# Reshaping a nanobody against a CBS domain-containing protein

Target, a CBS domain-containing protein from an Elusimicrobiota bacterium: MICPDCAHVNIDGADNCEECNTDLSAVCAAPQGLTKKIIEGTIADLQPRDAITVDPRQSIPDVIKLMREKKTGCILVVENGDVSGIMTERDLLFGVAGVKDPEDADMMALMHPDPVCLKEDDPVSFAFHHMSVGGFRHIPILRQSGTLGMISARDLLSYLSPPK

Starting nanobody: QVQLVESGGGLVQAGGSLRLSCAASGFTIEDYFMAWYRQAPGKEREWVAAILGISDPPKYADSVKGRFTISRDNAKNTVYLQMNSLKPEDTAVYYCYVNAGSGYWGQGTQVTVSA

Predicted structure:
């Protein structure tokens, strides 16, 4: 069993990671069929969508326009090719509400810096852990191609649902 | 599919000028964030200049302010970087970047400024 926080290999059925003490019981408690999908699946199986990205030099009005055009509630802030942060529609609403002119809103102050990122070959259990225990609704994906992806809690739920 | 093709690089004397072009295809550049970056050997890629969507003025790194000008021609779907008063420290591979929903990079064009 690989720890989703530190990647340390633990004995199957361990309640906590022996290296970082992360609670592993949520992964082990999954139903038998769901446990198999969580343990054996990879992030690639969730079919991450292309991430919608912005640069911190862009104005908040331009970011809002982009989010509407792309119909997304979540964006990545990317500076010099590196993910610097993640920002939601809710974060943008707080930014606009705090200033007279949306152009005066400060993207760097509104974003959540240094988000937890996963890779395509990471286990689905990592996404399950961060969304269920960590409370994240979106997770950035670092693709081998160098492109950025995104998964949501809805993507995870769809993956865990029976085929119909 | 989004593609960016840089051109206009080359060898130039210090104090000289070059104009880089970035021809875009697969999207219309009109309101998108576009930028030039550069990478010198053994150094990290660094931002040089940006042209924003509707209302924001162009922005420049301090090292190029007053010497470089970014512009675009929507009819040709092309972004330009006019580089004047070139210095040896401007020697790098120059990359065009667009945020058209996602980040896309060109293949780069070499600029070499001799002393």

The site spans a target strand (I52 to V54), neighbouring loop residues (including D55, R57, Q58 and S59) and helical residues (including P61, D62, K65, L66 and E103). All structures and binding effects here are computed, not measured. Numbering runs sequentially along each chain, not by antibody convention. Each candidate changes binder residues in the incumbent, the best design so far.

## F33K/N99M/G101F

F33 in CDR1 rests against target D55, R57 and Q58. In CDR3, N99 hydrogen-bonds to target Q58 and the T53 backbone, and G101 pairs backbones with T53. What does F33K/N99M/G101F do to affinity?

Prediction: Reduces it sharply.

No reliable pose emerges. Three contact residues change together, so none can be singled out.

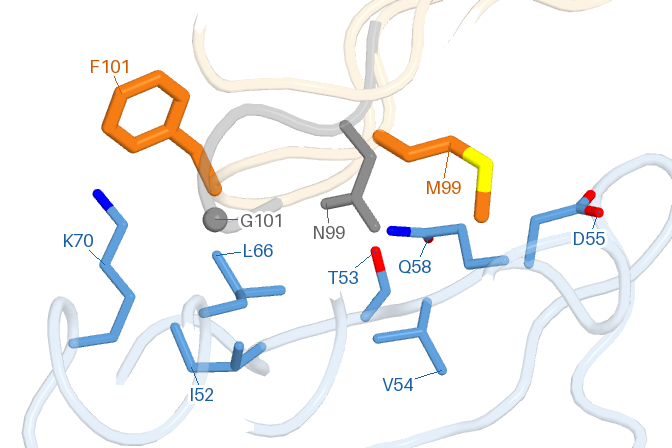
G101F and N99M overlaid on the earlier pose near target T53, V54 and Q58, with old side chains gray, new ones orange and target residues blue. Each close-up shows one of several predicted models, with close polar atoms joined by dashes; the description keeps to bonds found in a majority of the models.

## F33H/K59Q/N99E

F33 covers the target loop, N99 bonds to target T53 and Q58, and K59 in CDR2 hydrogen-bonds to the target's R57 backbone. Does F33H/K59Q/N99E raise binding?

Prediction: It doesn't; it lowers it greatly.

The placement is again uncertain. Glutamate lacks asparagine's hydrogen-bond donor and brings charge near target D55, which may contribute.

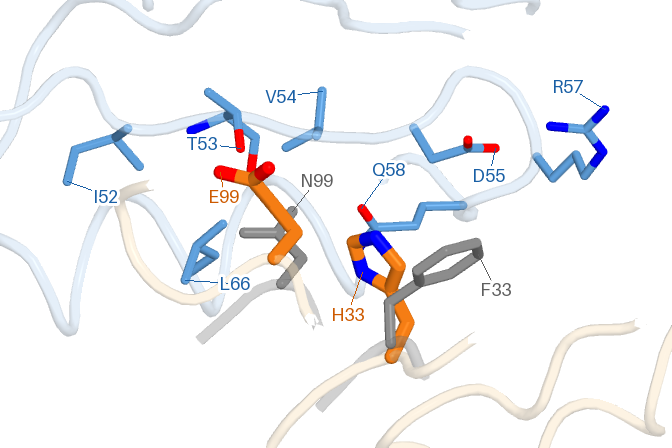
F33H and N99E overlaid on the earlier pose near target T53, D55, R57 and Q58.

## L52N

L52 in CDR2 leans on target Q58. With L52N, is the complex more or less stable?

Prediction: Much more stable. This becomes the incumbent.

N52 hydrogen-bonds to the target's S59 backbone and sits against D62. Binder I54 gains contacts with target P61 and D62, and the binder's R45 backbone bonds to target N80, although binder N99 loses its Q58 bond. A small amide probably lets CDR2 settle against this polar surface, also easing repulsion between binder D56 and target D62.

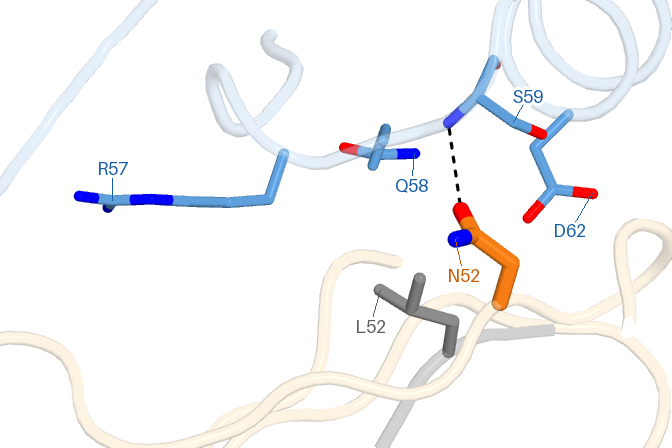
L52N with target R57, Q58, S59 and D62.

## Y32W

Y32 in CDR1 only grazes target E69. Is binding diminished in the Y32W variant?

Prediction: No, it is essentially undiminished. The incumbent stays.

W32 lies against target L66, but this peripheral hydrophobic contact apparently adds little.

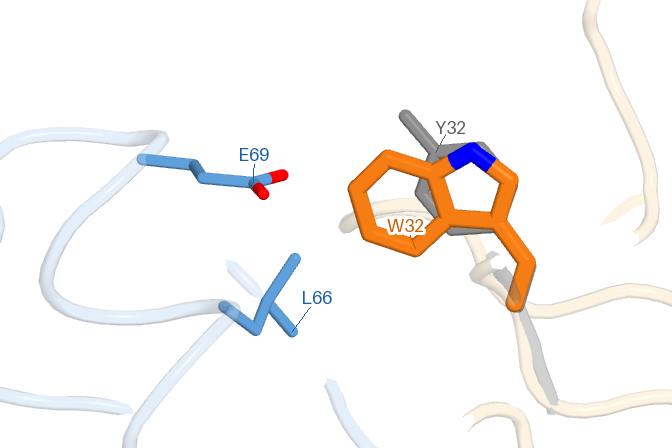
Y32W with target L66 and E69.

## Y32F/G53H/Y97P

Y32 brushes target E69, the backbone of G53 in CDR2 hydrogen-bonds to target D62, and Y97 in CDR3 rests on target D55. Say we introduce Y32F/G53H/Y97P. Gain, loss or no real change?

Prediction: A large loss.

No dependable pose is found. Histidine may crowd the target helix, and proline may distort the binder strand leading into CDR3.

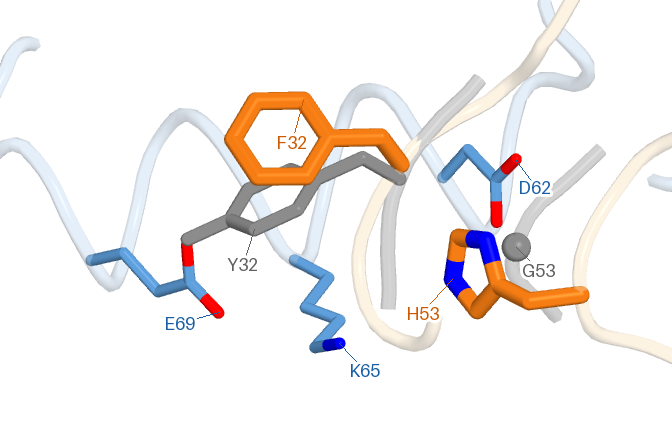
G53H and Y32F overlaid on the earlier pose near target D62, K65 and E69.

## G53D/S55N/Y97T

G53 and Y97 contact target D62 and D55 respectively, while S55 in CDR2 skims target E103. Does G53D/S55N/Y97T damage binding?

Prediction: It does; binding suffers badly.

The pose is unresolved. Aspartate could repel target D62. However, this candidate and the previous one both replace G53 and Y97, so either position could be responsible.

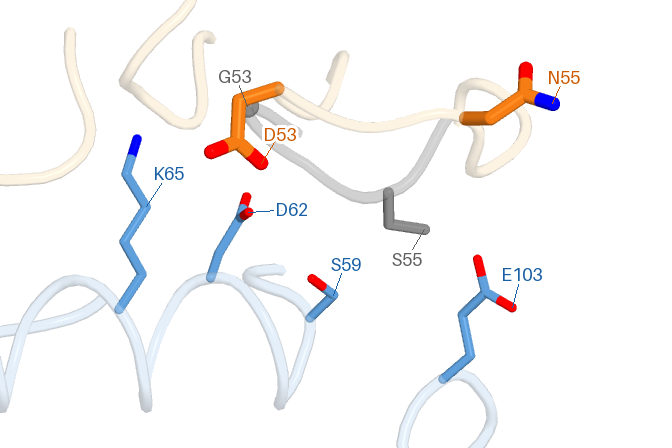
G53D and S55N overlaid on the earlier pose near target S59, D62 and E103.

## D31Q/F33L/G103T

D31 in CDR1 makes a salt bridge and a backbone hydrogen bond with target K65. F33 covers target D55, R57 and Q58, and G103 in CDR3 grazes target T53. How does D31Q/F33L/G103T affect affinity?

Prediction: Reduces it steeply.

No convincing complex forms in the model. Losing both a complementary charge and a flat aromatic face is a plausible cause.

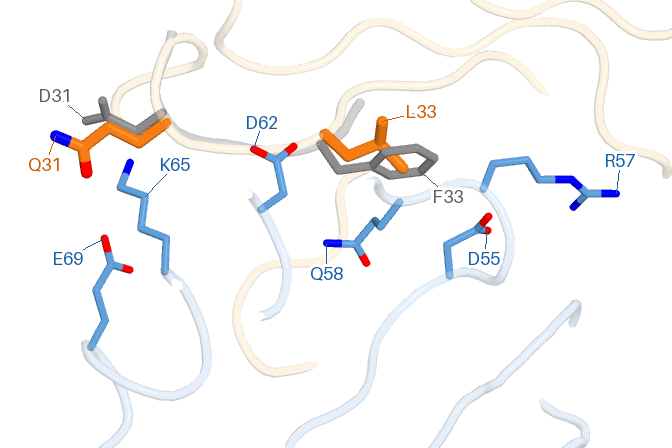
F33L and D31Q overlaid on the earlier pose near target D55, R57, Q58 and K65.

## S55N/N99T/G101Q

S55 skims target E103. N99 and G101 both hydrogen-bond to the target's T53 backbone, and N99 also touches Q58. Does S55N/N99T/G101Q raise binding?

Prediction: It doesn't; binding falls a long way.

The binder shifts. N55 has no lasting contact, T99 meets target V54, and Q101 only brushes the target strand and its surroundings. Binder D31, R45 and N52 also lose polar links. The bonds to T53 probably help position the whole nanobody.

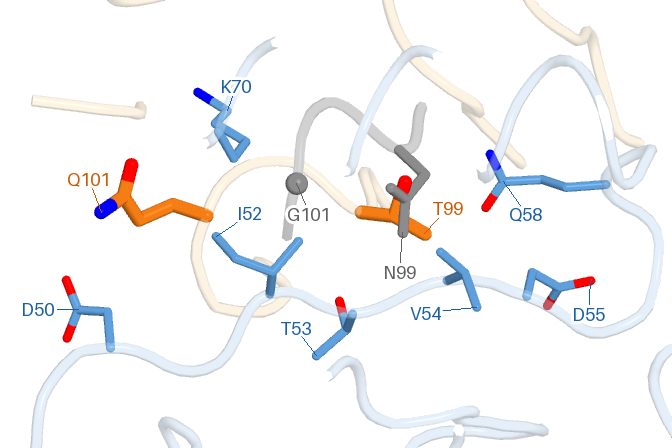
N99T and G101Q with target I52, T53, V54 and Q58.

## N52Y/I54D/P57K

In CDR2, N52 bonds to the target's S59 backbone and touches D62. I54 rests on target P61, D62 and K65, its backbone bonding to D62, while P57 has no consistent partner. Is the N52Y/I54D/P57K complex more or less stable?

Prediction: Far less stable.

The pose moves. Y52 touches target D62 but loses the S59 bond, and neither D54 nor K57 holds a contact. Binder D31, G53 and K59 lose polar links too. Bulk at 52 and negative charge near target D62 are both suspects.

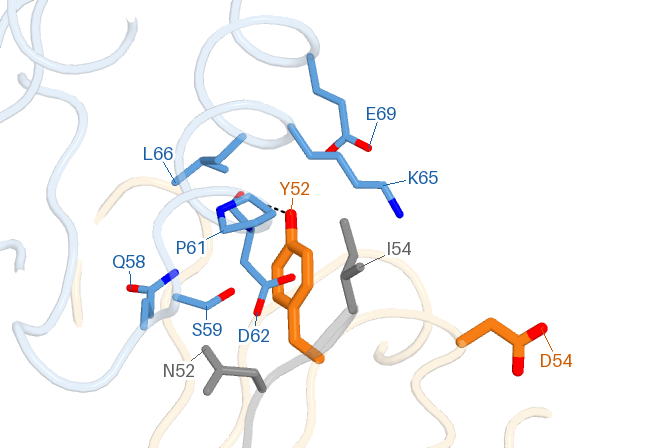
N52Y and I54D with target S59, P61, D62 and K65.

## N52H

N52 touches target D62 and bonds to the S59 backbone. Is binding diminished in the N52H variant?

Prediction: Yes, diminished.

H52 lies against target Q58, S59 and D62 and hydrogen-bonds to D62, but the S59 backbone bond disappears. Leucine and tyrosine also lack that bond, suggesting that asparagine's precise fit matters more than polarity alone.

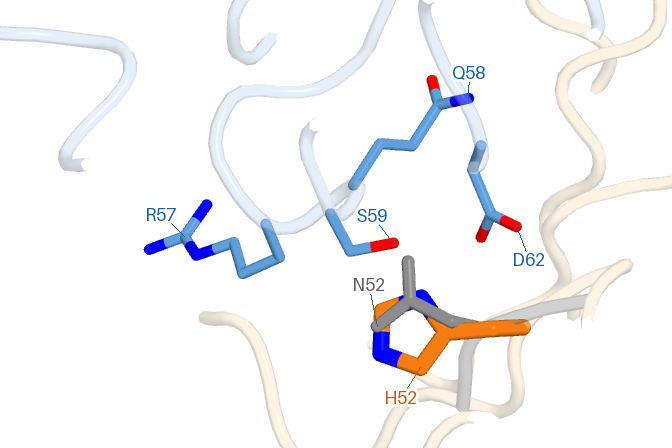
N52H with target R57, Q58, S59 and D62.

## I54T/P57S/S102E

I54 contacts target P61, D62 and K65, P57 has no regular partner, and S102 in CDR3 grazes target T53. Say we introduce I54T/P57S/S102E. Gain, loss or no real change?

Prediction: Gain. This becomes the incumbent, with N52 carried forward.

T54 gives up target K65, keeps the P61 and D62 contacts, and adds hydrogen bonds to D62 and E103. S57 and E102 only brush target E103 and T53 respectively. A hydroxyl between two carboxylates is an attractive explanation, but threonine is not tested alone.

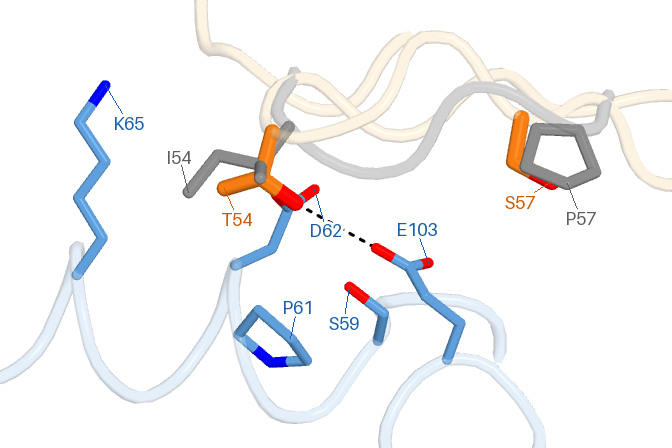
I54T and P57S with target P61, D62, K65 and E103.

## A100I

A100 in CDR3 lightly touches target L66 and K70. Does A100I damage binding?

Prediction: It doesn't; binding holds about level. The incumbent stays.

I100 bonds to target K70 through its backbone. The larger side chain seems to find nothing useful to fill.

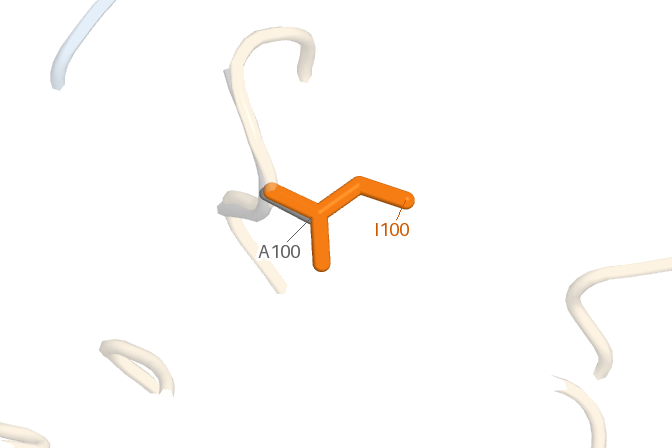
A close-up of A100I.

## G101L

G101 makes backbone hydrogen bonds with target T53. What does G101L do to affinity?

Prediction: Reduces it severely.

L101 rests on target K70, but the T53 bonds vanish, as does the contact between binder Y97 and target D55. This single change suggests that pairing with the target strand needs glycine's small size or flexibility, consistent with the poor predictions for candidates carrying F101 or Q101.

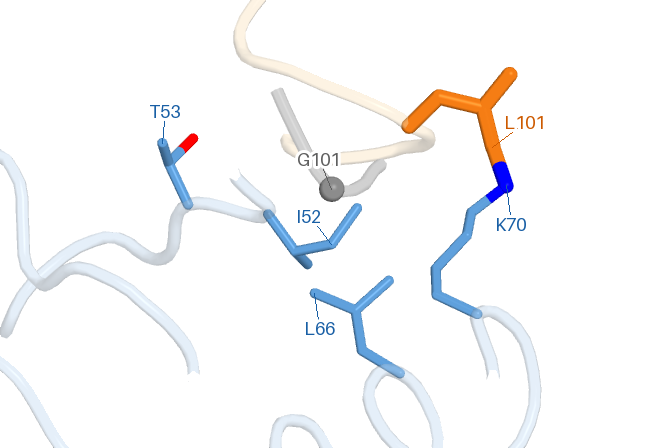
G101L with target I52, T53, L66 and K70.

## G103A

G103 is in marginal contact with target T53. Does G103A raise binding?

Prediction: It doesn't; binding is roughly flat. The incumbent stays.

A103 remains just as marginal, and an extra bond from binder N52 to target S59 brings no evident benefit. There appears to be room for a methyl group here.

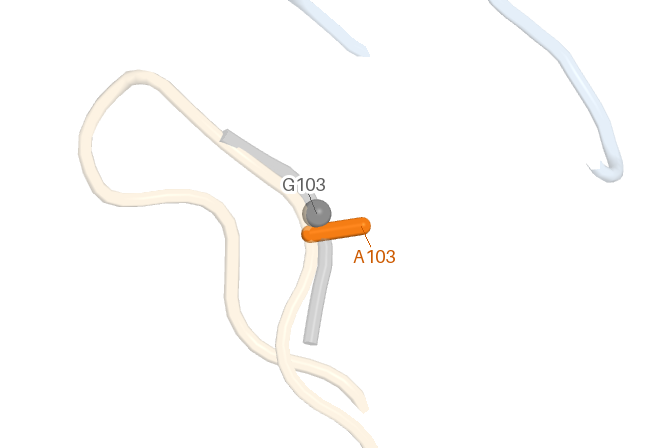
A close-up of G103A.

## I29V/E30S/A100I

I29 and E30 in CDR1 make no sustained target contact, and A100 skims target L66 and K70. With I29V/E30S/A100I, is the complex more or less stable?

Prediction: About equally stable. The incumbent stays.

V29 and S30 remain unengaged, and the I100 backbone again bonds to target K70. Binder D31 trades its salt bridge with target K65 for a backbone hydrogen bond, and binder S55 loses a bond to target E103. These exchanges may roughly cancel.

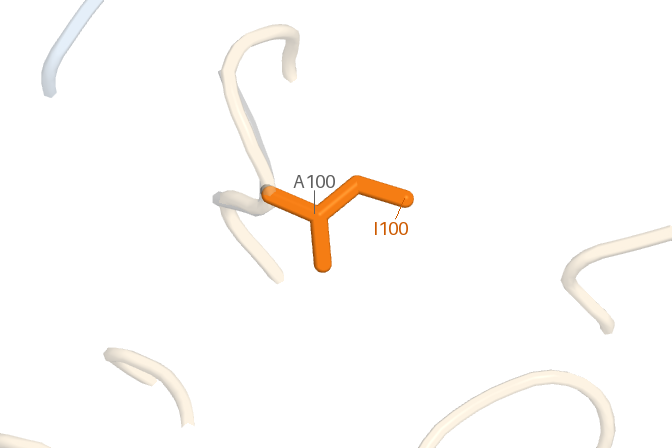
A close-up of A100I.

## What this target wants

The best design carries L52N/I54T/P57S/S102E. It has a confidently modelled interface and is predicted to bind far better than the starting nanobody.

Final sequence: QVQLVESGGGLVQAGGSLRLSCAASGFTIEDYFMAWYRQAPGKEREWVAAINGTSDSPKYADSVKGRFTISRDNAKNTVYLQMNSLKPEDTAVYYCYVNAGEGYWGQGTQVTVSA

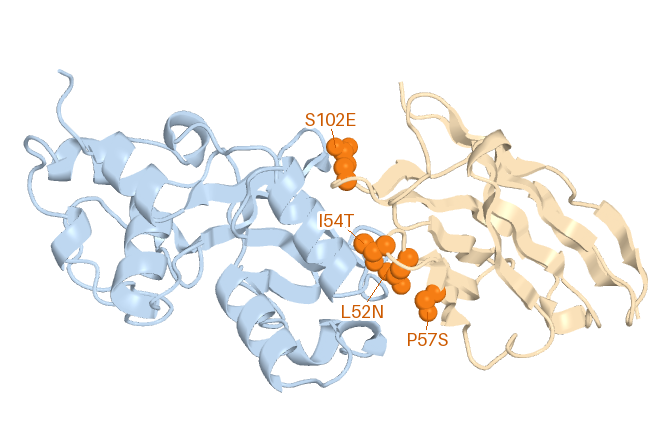
The final complex, with the target pale blue, the binder pale orange and changed side chains as orange spheres.

The predictions favor small polar residues in CDR2, above all asparagine at 52 to bond with the target's S59 backbone. Threonine at 54, supported only in combination, joins binder G53 and S55 in bonding to the target's acidic D62/E103 patch. In CDR3, they favor glycine at 101 to pair with target T53, with N99 bonding alongside it.

The favored design also keeps aromatic F33, Y37, W47 and Y97 against the target's D55 to Q58 loop, K59 at the target's R57 backbone, and D31 opposite target K65, though none is tested alone. Binder positions 29, 30, 32, 100 and 103 tolerate some variation without predicted gain. The predictions argue against rings at 52, bulk at 101 and, more tentatively, acidic side chains at 53 or 54.